The target is an LXG domain-containing protein from Liquorilactobacillus.

Target sequence: MEVMNMEKQIFIDKKVVTAEYLQQKASEIVSLQQELKVAVSYLSVINYLAMKKDDFATSYFIASGSLSNLNDSLENLEKSLGQISSDICPDM

Starting binder sequence: MKTLKELIEEADELLEEVTDLIVEILQAFPDGGVSRDEFKEAMEEFDDNMGTALEARELVANGEKEEAIELLEEFIEELREQLA

Predicted starting complex, target first:
Amino acid sequence: MEVMNMEKQIFIDKKVVTAEYLQQKASEIVSLQQELKVAVSYLSVINYLAMKKDDFATSYFIASGSLSNLNDSLENLEKSLGQISSDICPDM
Amino acid sequence: MKTLKELIEEADELLEEVTDLIVEILQAFPDGGVSRDEFKEAMEEFDDNMGTALEARELVANGEKEEAIELLEEFIEELREQLA
């Protein structure tokens, strides 16, 4: 058991929260923001093509599985954010 | 040799750049000189990049660090080729 300065320390699940741990969690959030930017870009393309009403592009999105990829990205983003939230603030 | 964290950061930066270029191409279809074949190629690249990024994330989340490093190194090379 390490001797800690309790006035400057925060605990999660009886473990000391370090600057390195916070940096790791912040890095995970930044990476999720990048994934969200890609998903938003995907939606921008869909919205543009809907405005153009092009049958070829519309059929491509349906047949290619591109919308399934977008849905999977958003589901993984939701799960990852939930995990970060639980890591930082477990139910107590 | 780059760390997993450094590889993720580099891939994120390159992915953003590549995504911006692909979106520009896709938003030039059909009136801006982008053919159906060029649209398909750009969409395939977009879909492949998203799928690879998700796979890398899953490997990291599962603690498969060495596999994630290998995939990210490959991905970075592919993204640089798409920019070239």
């Amino acid at each position: 058991m390490e001797v800690m300065n309790m006035e400057k320390q925060i605990f999660i699940d009886k473990k000391v929260v370090t600057a390195e741990y916070l940096q790791q969690k912040a890095s995970e959030i930044v990476s999720l923001q990048q994934e969200l930017k890609v998903a938003v870009s995907y939606l921008s393309v869909i919205n543009y093509l809907a405005m153009k009403k092009d049958d070829f592009a519309t059929s491509y999105f349906i047949a290619s599985g591109s919308l399934s990829n977008l849905n999977d990205s958003l589901e993984n983003l939701e799960k990852s954010l939930g995990q970060i939230s639980s890591d930082i603030c477990p139910d107590m | 040799m780059k760390t997993l964290k450094e590889l993720i950061e580099e891939a994120d930066e390159l992915l953003e750049e590549v995504t911006d270029l692909i979106v520009e191409i896709l938003q030039a279809f059909p009136d801006g000189g982008v053919s159906r074949d060029e649209f398909k190629e750009a969409m395939e690249e977009f879909d492949d990049n998203m799928g690879t990024a998700l796979e890398a994330r899953e490997l990291v989340a599962n603690g498969e660090k060495e596999e994630a490093i290998e995939l990210l190194e490959e991905f970075i090379e592919e993204l640089r080729e798409q920019l070239a």

All structures and effects on binding described here are computed, and none has been tested by experiment.

## Round 1

Q: Binder Phe39 rests against target Leu49, Phe56, Ala57 and Tyr60, and binder Met50 against target Tyr42, Asn69 and Ser73. What does tyrosine in place of each do?

A: The variant scores far below the starting design, which remains the reference. The model cannot place it reliably. A hydroxyl may suit the largely nonpolar patch around position 39 poorly, but either edit could be responsible.

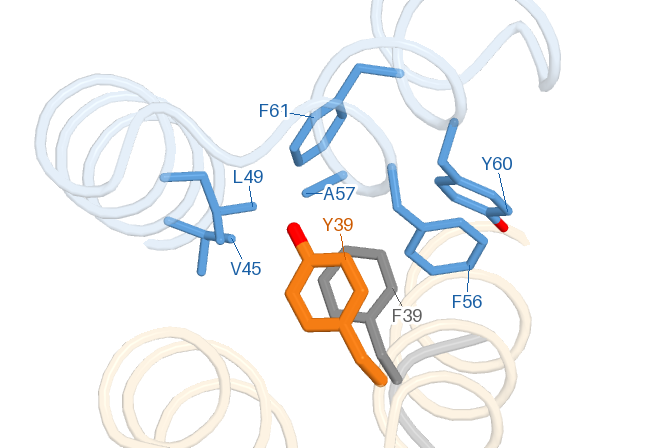
Tyrosine (orange) in place of Phe39 (gray), overlaid on the earlier pose near target Leu49, Phe56 and Tyr60 (blue). Throughout, dashed lines are the polar contacts of just the one model drawn; only those that persist from model to model count as bonds in the text.

## Round 2

Q: What about methionine alone in place of binder Phe39, against the same target patch?

A: It ranks far worse and is dropped. Its docking is uncertain. Methionine is also hydrophobic, so the patch probably needs the shape of the phenyl ring.

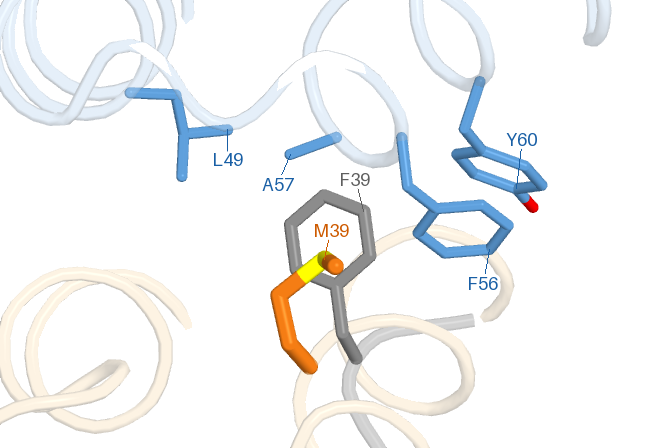
Methionine in place of Phe39, with target Leu49, Phe56, Ala57 and Tyr60.

## Round 3

Q: The binder gets glutamine in place of Leu26, methionine in place of Phe29 and glutamate in place of Asp47. On the target, Leu26 touches Val45, Phe29 meets Tyr48, Asp54 and Phe56, and Asp47 hydrogen-bonds to Tyr42 and Ser66. What follows?

A: The calculation disfavors the set, and the reference stands. No dependable complex emerges. Lost nonpolar packing or an overlong side chain at 47 could contribute.

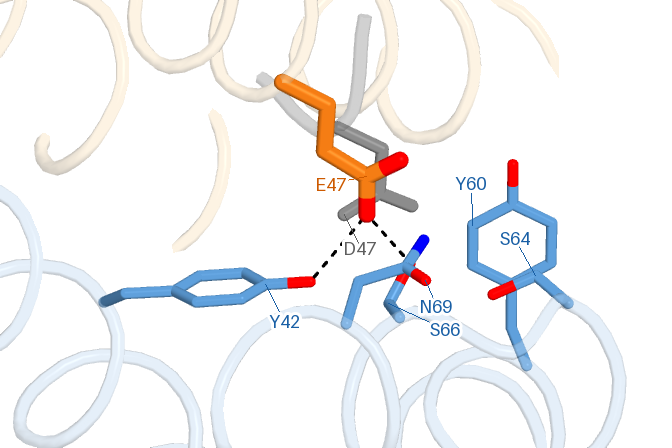
Glutamate in place of Asp47, with target Tyr42, Ser64 and Ser66.

## Round 4

Q: Binder Lys40 lies against target Phe56 and Tyr60, Glu44 grazes Tyr60, and Phe46 contacts target Ser41 and Tyr42. How does arginine in place of all three fare?

A: Predicted binding is greatly reduced, so none is kept. The binder's position is unresolved. Burying a charge at 46 is a plausible cause, though it is not tested alone.

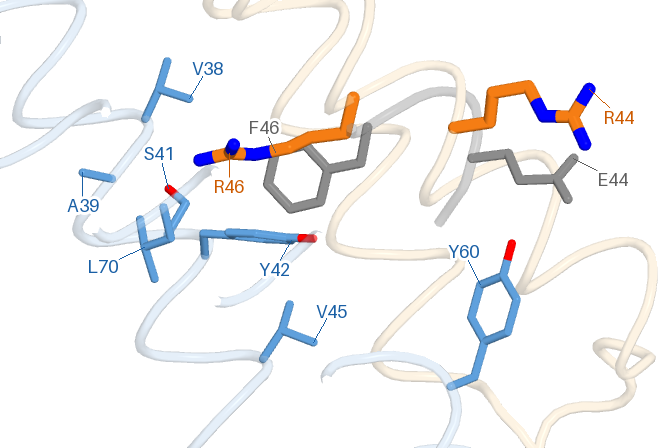
Arginine in place of Phe46 and Glu44, with target Ser41, Tyr42 and Tyr60.

## Round 5

Q: The binder takes histidine in place of Asp12, methionine in place of Leu54 and glutamine in place of Glu58. On the target, Asp12 touches Gln34, Leu54 meets Asp72, Ser73 and Asn76, and Glu58 brushes Asn76. What happens?

A: This design ranks better and becomes the reference. His12 contacts target Val30 and hydrogen-bonds with Ser31 and Gln34. Met54 meets target Glu35, Ser73 and Asn76, while Gln58 has no lasting contact. Wider contact at 12, or less negative charge near an acidic target, may help, but the credit cannot be divided.

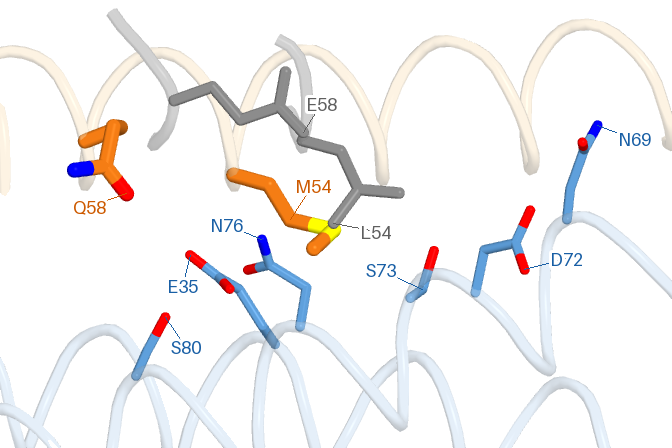
Methionine in place of Leu54 and glutamine in place of Glu58, with target Glu35, Ser73 and Asn76.

## Round 6

Q: Binder Arg36 touches target Phe56, Glu44 skims Tyr60, and Met50 now sits against target Glu35, Val38 and Ala39. What comes of tryptophan in place of Arg36, phenylalanine in place of Glu44 and asparagine in place of Met50?

A: The combination scores far below the reference and is discarded. With no trustworthy placement, the cause is unclear, though short, polar asparagine may fill Met50's space poorly.

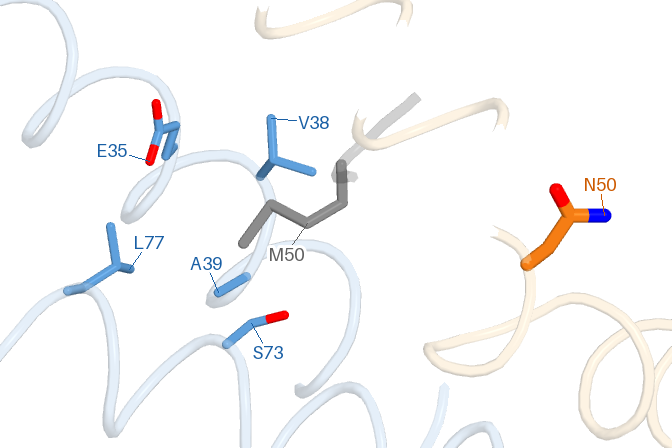
Asparagine in place of Met50, overlaid on the earlier pose near target Glu35, Val38 and Ala39.

## Round 7

Q: Binder Asp47 hydrogen-bonds to target Tyr42 and Ser66. What does asparagine in its place do?

A: It is predicted to strengthen binding and is carried forward. Asn47 keeps those bonds and adds others to the side chain and backbone of target Ser64. The likely reason is that an amide of the same length can donate hydrogen bonds as well as accept them.

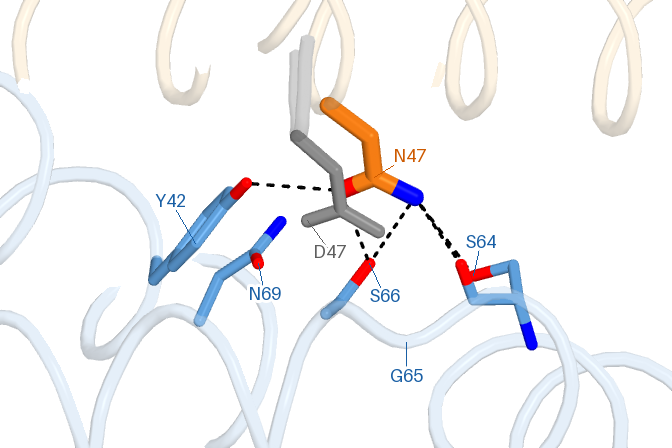
Asparagine in place of Asp47, with target Tyr42, Ser64 and Ser66.

## Round 8

Q: Binder Leu4 contacts target Ser27, and Lys40 lies along target Phe56 and Tyr60. What about threonine in place of Leu4 and glutamine in place of Lys40?

A: The pair ranks far worse and is left behind. Gln40 retains both aromatic neighbors, but Thr4 loses hold of Ser27, and binder Lys5 and Ile8 lose contacts too. The start of the first helix may loosen, although the lost charge at 40 could also matter.

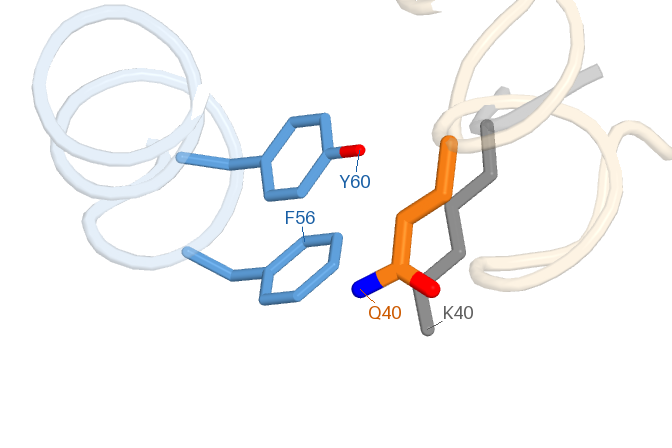
Glutamine in place of Lys40, with target Phe56 and Tyr60.

## Round 9

Q: Binder Leu21 has no regular target partner, while Phe29 touches target Phe56 and Ala57 and makes a backbone hydrogen bond to Tyr48. How do glutamate in place of Leu21 and tyrosine in place of Phe29 fare?

A: Predicted binding is improved, and both enter the reference. Glu21 stays clear of the target. Tyr29 gives up the Tyr48 bond but adds target Asp54 to its neighbors, and binder Pro30 settles against target Tyr48, Leu49 and Lys52. Closer packing here may explain the gain, but neither edit is isolated.

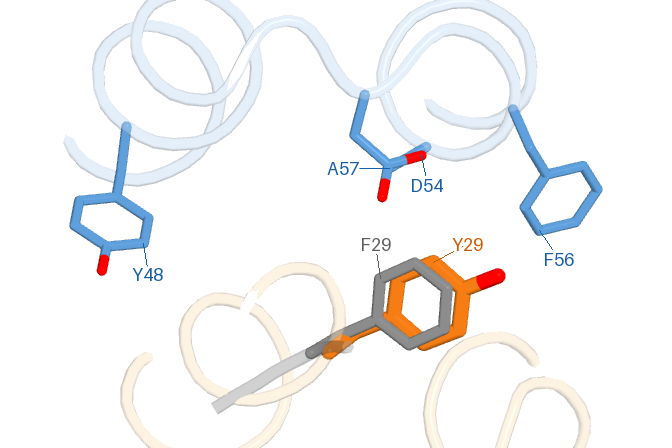
Tyrosine in place of Phe29, with target Tyr48, Asp54, Phe56 and Ala57.

## Round 10

Q: Binder Met50 touches target Glu35, Val38, Ala39, Tyr42 and Asn69. What does leucine in its place do?

A: Predicted binding is essentially unchanged, so methionine stays. Leu50 meets target Val38, Tyr42, Asn69 and Ser73, while binder Asn47 trades its bonds to target Ser64 for one to Asn69. A similarly sized nonpolar chain seems to serve equally well.

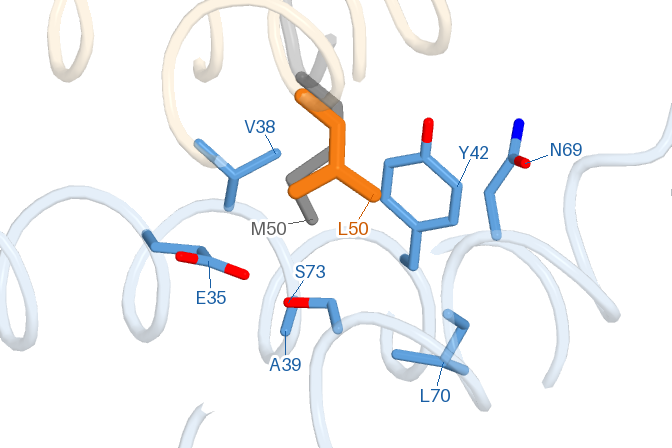
Leucine in place of Met50, with target Val38, Tyr42, Asn69 and Ser73.

## Round 11

Q: The binder receives serine in place of His12, phenylalanine in place of Met43 and glycine in place of Asn47. On the target, His12 touches Gln34, Met43 meets Tyr60 and Phe61, and Asn47 bonds to Tyr42, Ser64 and Ser66. What results?

A: The calculation strongly disfavors the set, and it is dropped. Ser12 still touches Gln34, and Phe43 additionally reaches target Tyr42, Leu49 and Ser66. Gly47 loses the hydrogen bonds and tends to destabilize a helix, making it a likely contributor.

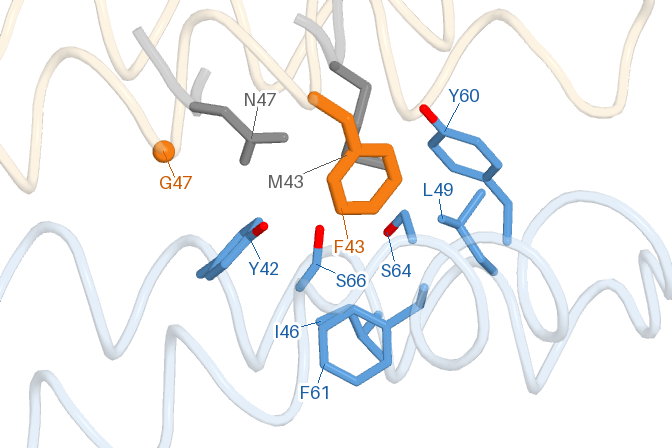
Phenylalanine in place of Met43 and glycine in place of Asn47, with target Tyr42, Tyr60, Phe61 and Ser66.

## Round 12

Q: Binder Arg36 touches target Phe56, Phe39 fills the patch by Leu49 and Tyr60, and Met50 sits by Val38 and Tyr42. What about isoleucine in place of Arg36, alanine in place of Phe39 and tyrosine in place of Met50?

A: The variant ranks far worse, leaving the reference as it is. No convincing binding mode appears. Losing the ring at 39 may be enough, given round 2.

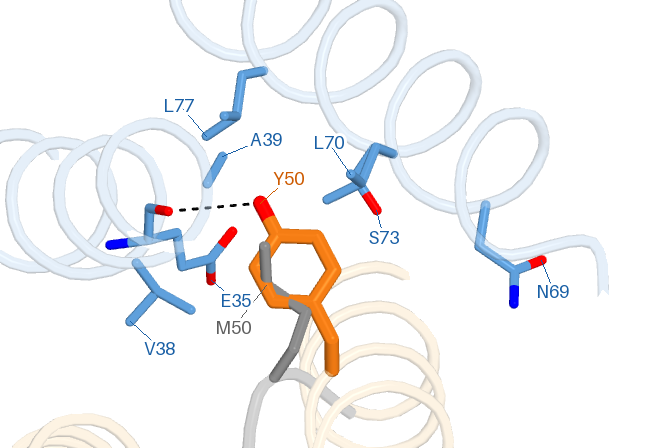
Tyrosine in place of Met50, with target Glu35, Val38, Ala39 and Asn69.

## Round 13

Q: Binder Pro30 nestles against target Tyr48, Leu49, Lys52 and Asp54. What does alanine in its place do?

A: This edit is predicted to weaken binding sharply, so proline stays. Ala30 only brushes Tyr48 and Leu49, and distant binder Leu4, Lys5 and Ile8 lose contacts. Proline probably supplies both packing surface and a rigid end to the first helix.

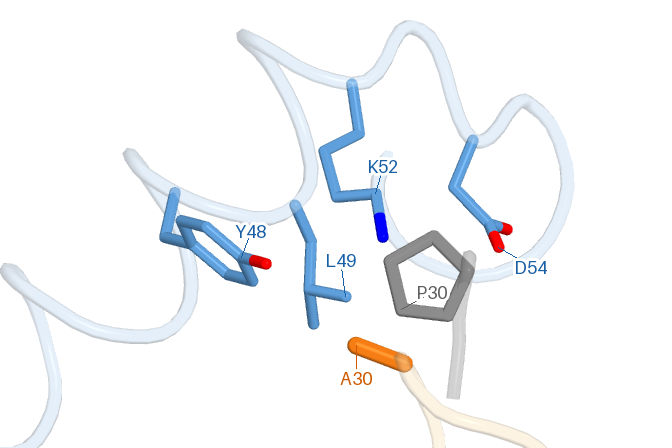
Alanine in place of Pro30, with target Tyr48, Leu49, Lys52 and Asp54.

## Round 14

Q: Binder Glu44 makes only glancing contact with target Tyr60. What about alanine in its place?

A: It scores level with the reference and is not adopted. Ala44 has no consistent target contact, suggesting that this peripheral side chain contributes little.

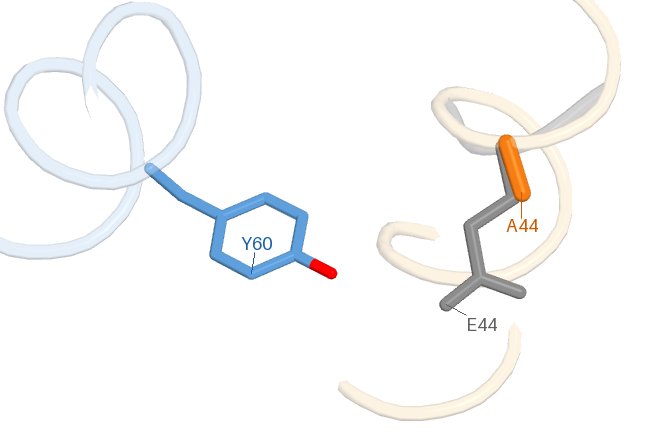
Alanine in place of Glu44, with target Tyr60.

## Round 15

Q: Binder Lys5 touches target Ala26, His12 touches Gln34, and Asn47 bonds to Tyr42, Ser64 and Ser66. How do glutamate in place of Lys5, aspartate in place of His12 and glutamate in place of Asn47 fare?

A: Predicted binding is much reduced, and the reference holds. The model finds no reliable arrangement. Each edit adds negative charge, which an acidic target may repel, and glutamate may be too long at 47.

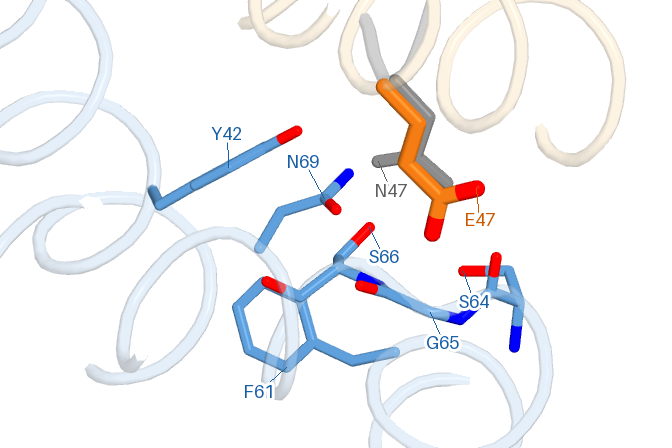
Glutamate in place of Asn47, overlaid on the earlier pose near target Tyr42, Ser64 and Ser66.

## Round 16

Q: Binder Gln27 lies against target Tyr48 and hydrogen-bonds to the backbone of Ser44. What does lysine in its place do?

A: It ranks about the same, so glutamine stays. Lys27 also contacts Tyr48 and bonds to Ser44, apparently doing a similar job.

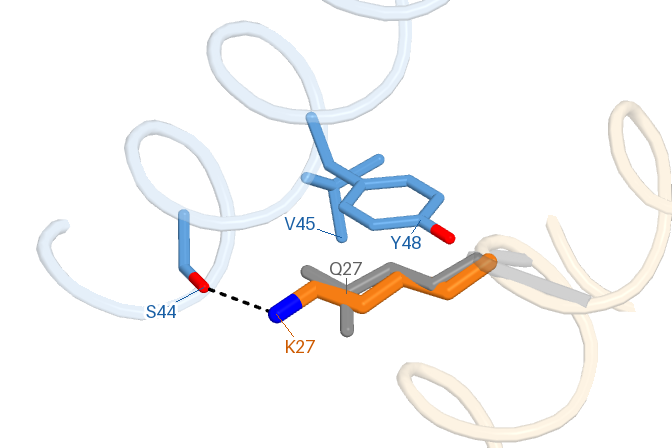
Lysine in place of Gln27, with target Ser44, Val45 and Tyr48.

## What the target wants

The best design is the reference from round 9, carrying His12, Glu21, Tyr29, Asn47, Met54 and Gln58. It scores far above the start, and its interface is modeled with confidence.

Final binder sequence: MKTLKELIEEAHELLEEVTDEIVEILQAYPDGGVSRDEFKEAMEEFNDNMGTAMEARQLVANGEKEEAIELLEEFIEELREQLA

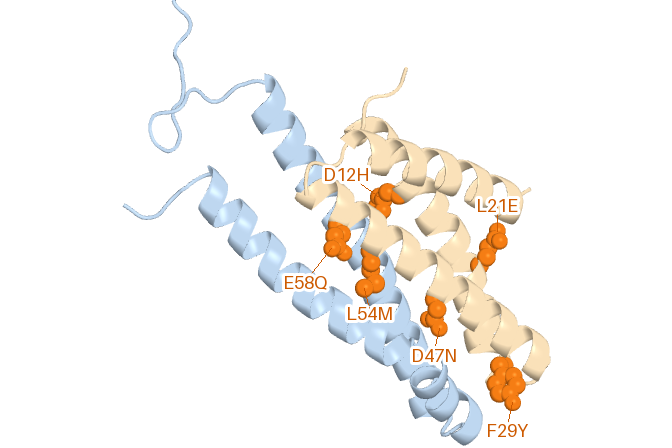
The final complex, with the target pale blue, the binder pale orange and the changed side chains as orange spheres.

The predictions favor phenylalanine at binder position 39, against target Leu49, Phe56, Ala57 and Tyr60, and proline at 30, against target Tyr48, Leu49 and Lys52. At 47 they favor a short, neutral amide bonding to target Tyr42, Ser64 and Ser66. Single edits support each of these choices. Position 50 accepts methionine or leucine, 27 accepts glutamine or lysine, and 44 tolerates alanine.

Binder His12, Tyr29 and Met54 are favored only as members of groups. The modeled interface also rests on nonpolar binder Leu4, Ile8, Leu15, Val23, Leu26, Met43 and Phe46, and on salt bridges from binder Glu16, Asp31 and Arg57 to target Lys37, Lys52 and Glu35, respectively.

The calculations argue most directly against replacing Phe39 or trimming Pro30. Less certainly, because these edits come in combinations, they discourage glycine or glutamate at 47, tyrosine or asparagine at 50, and polar or charged residues in place of Leu4, Leu26 or Phe46.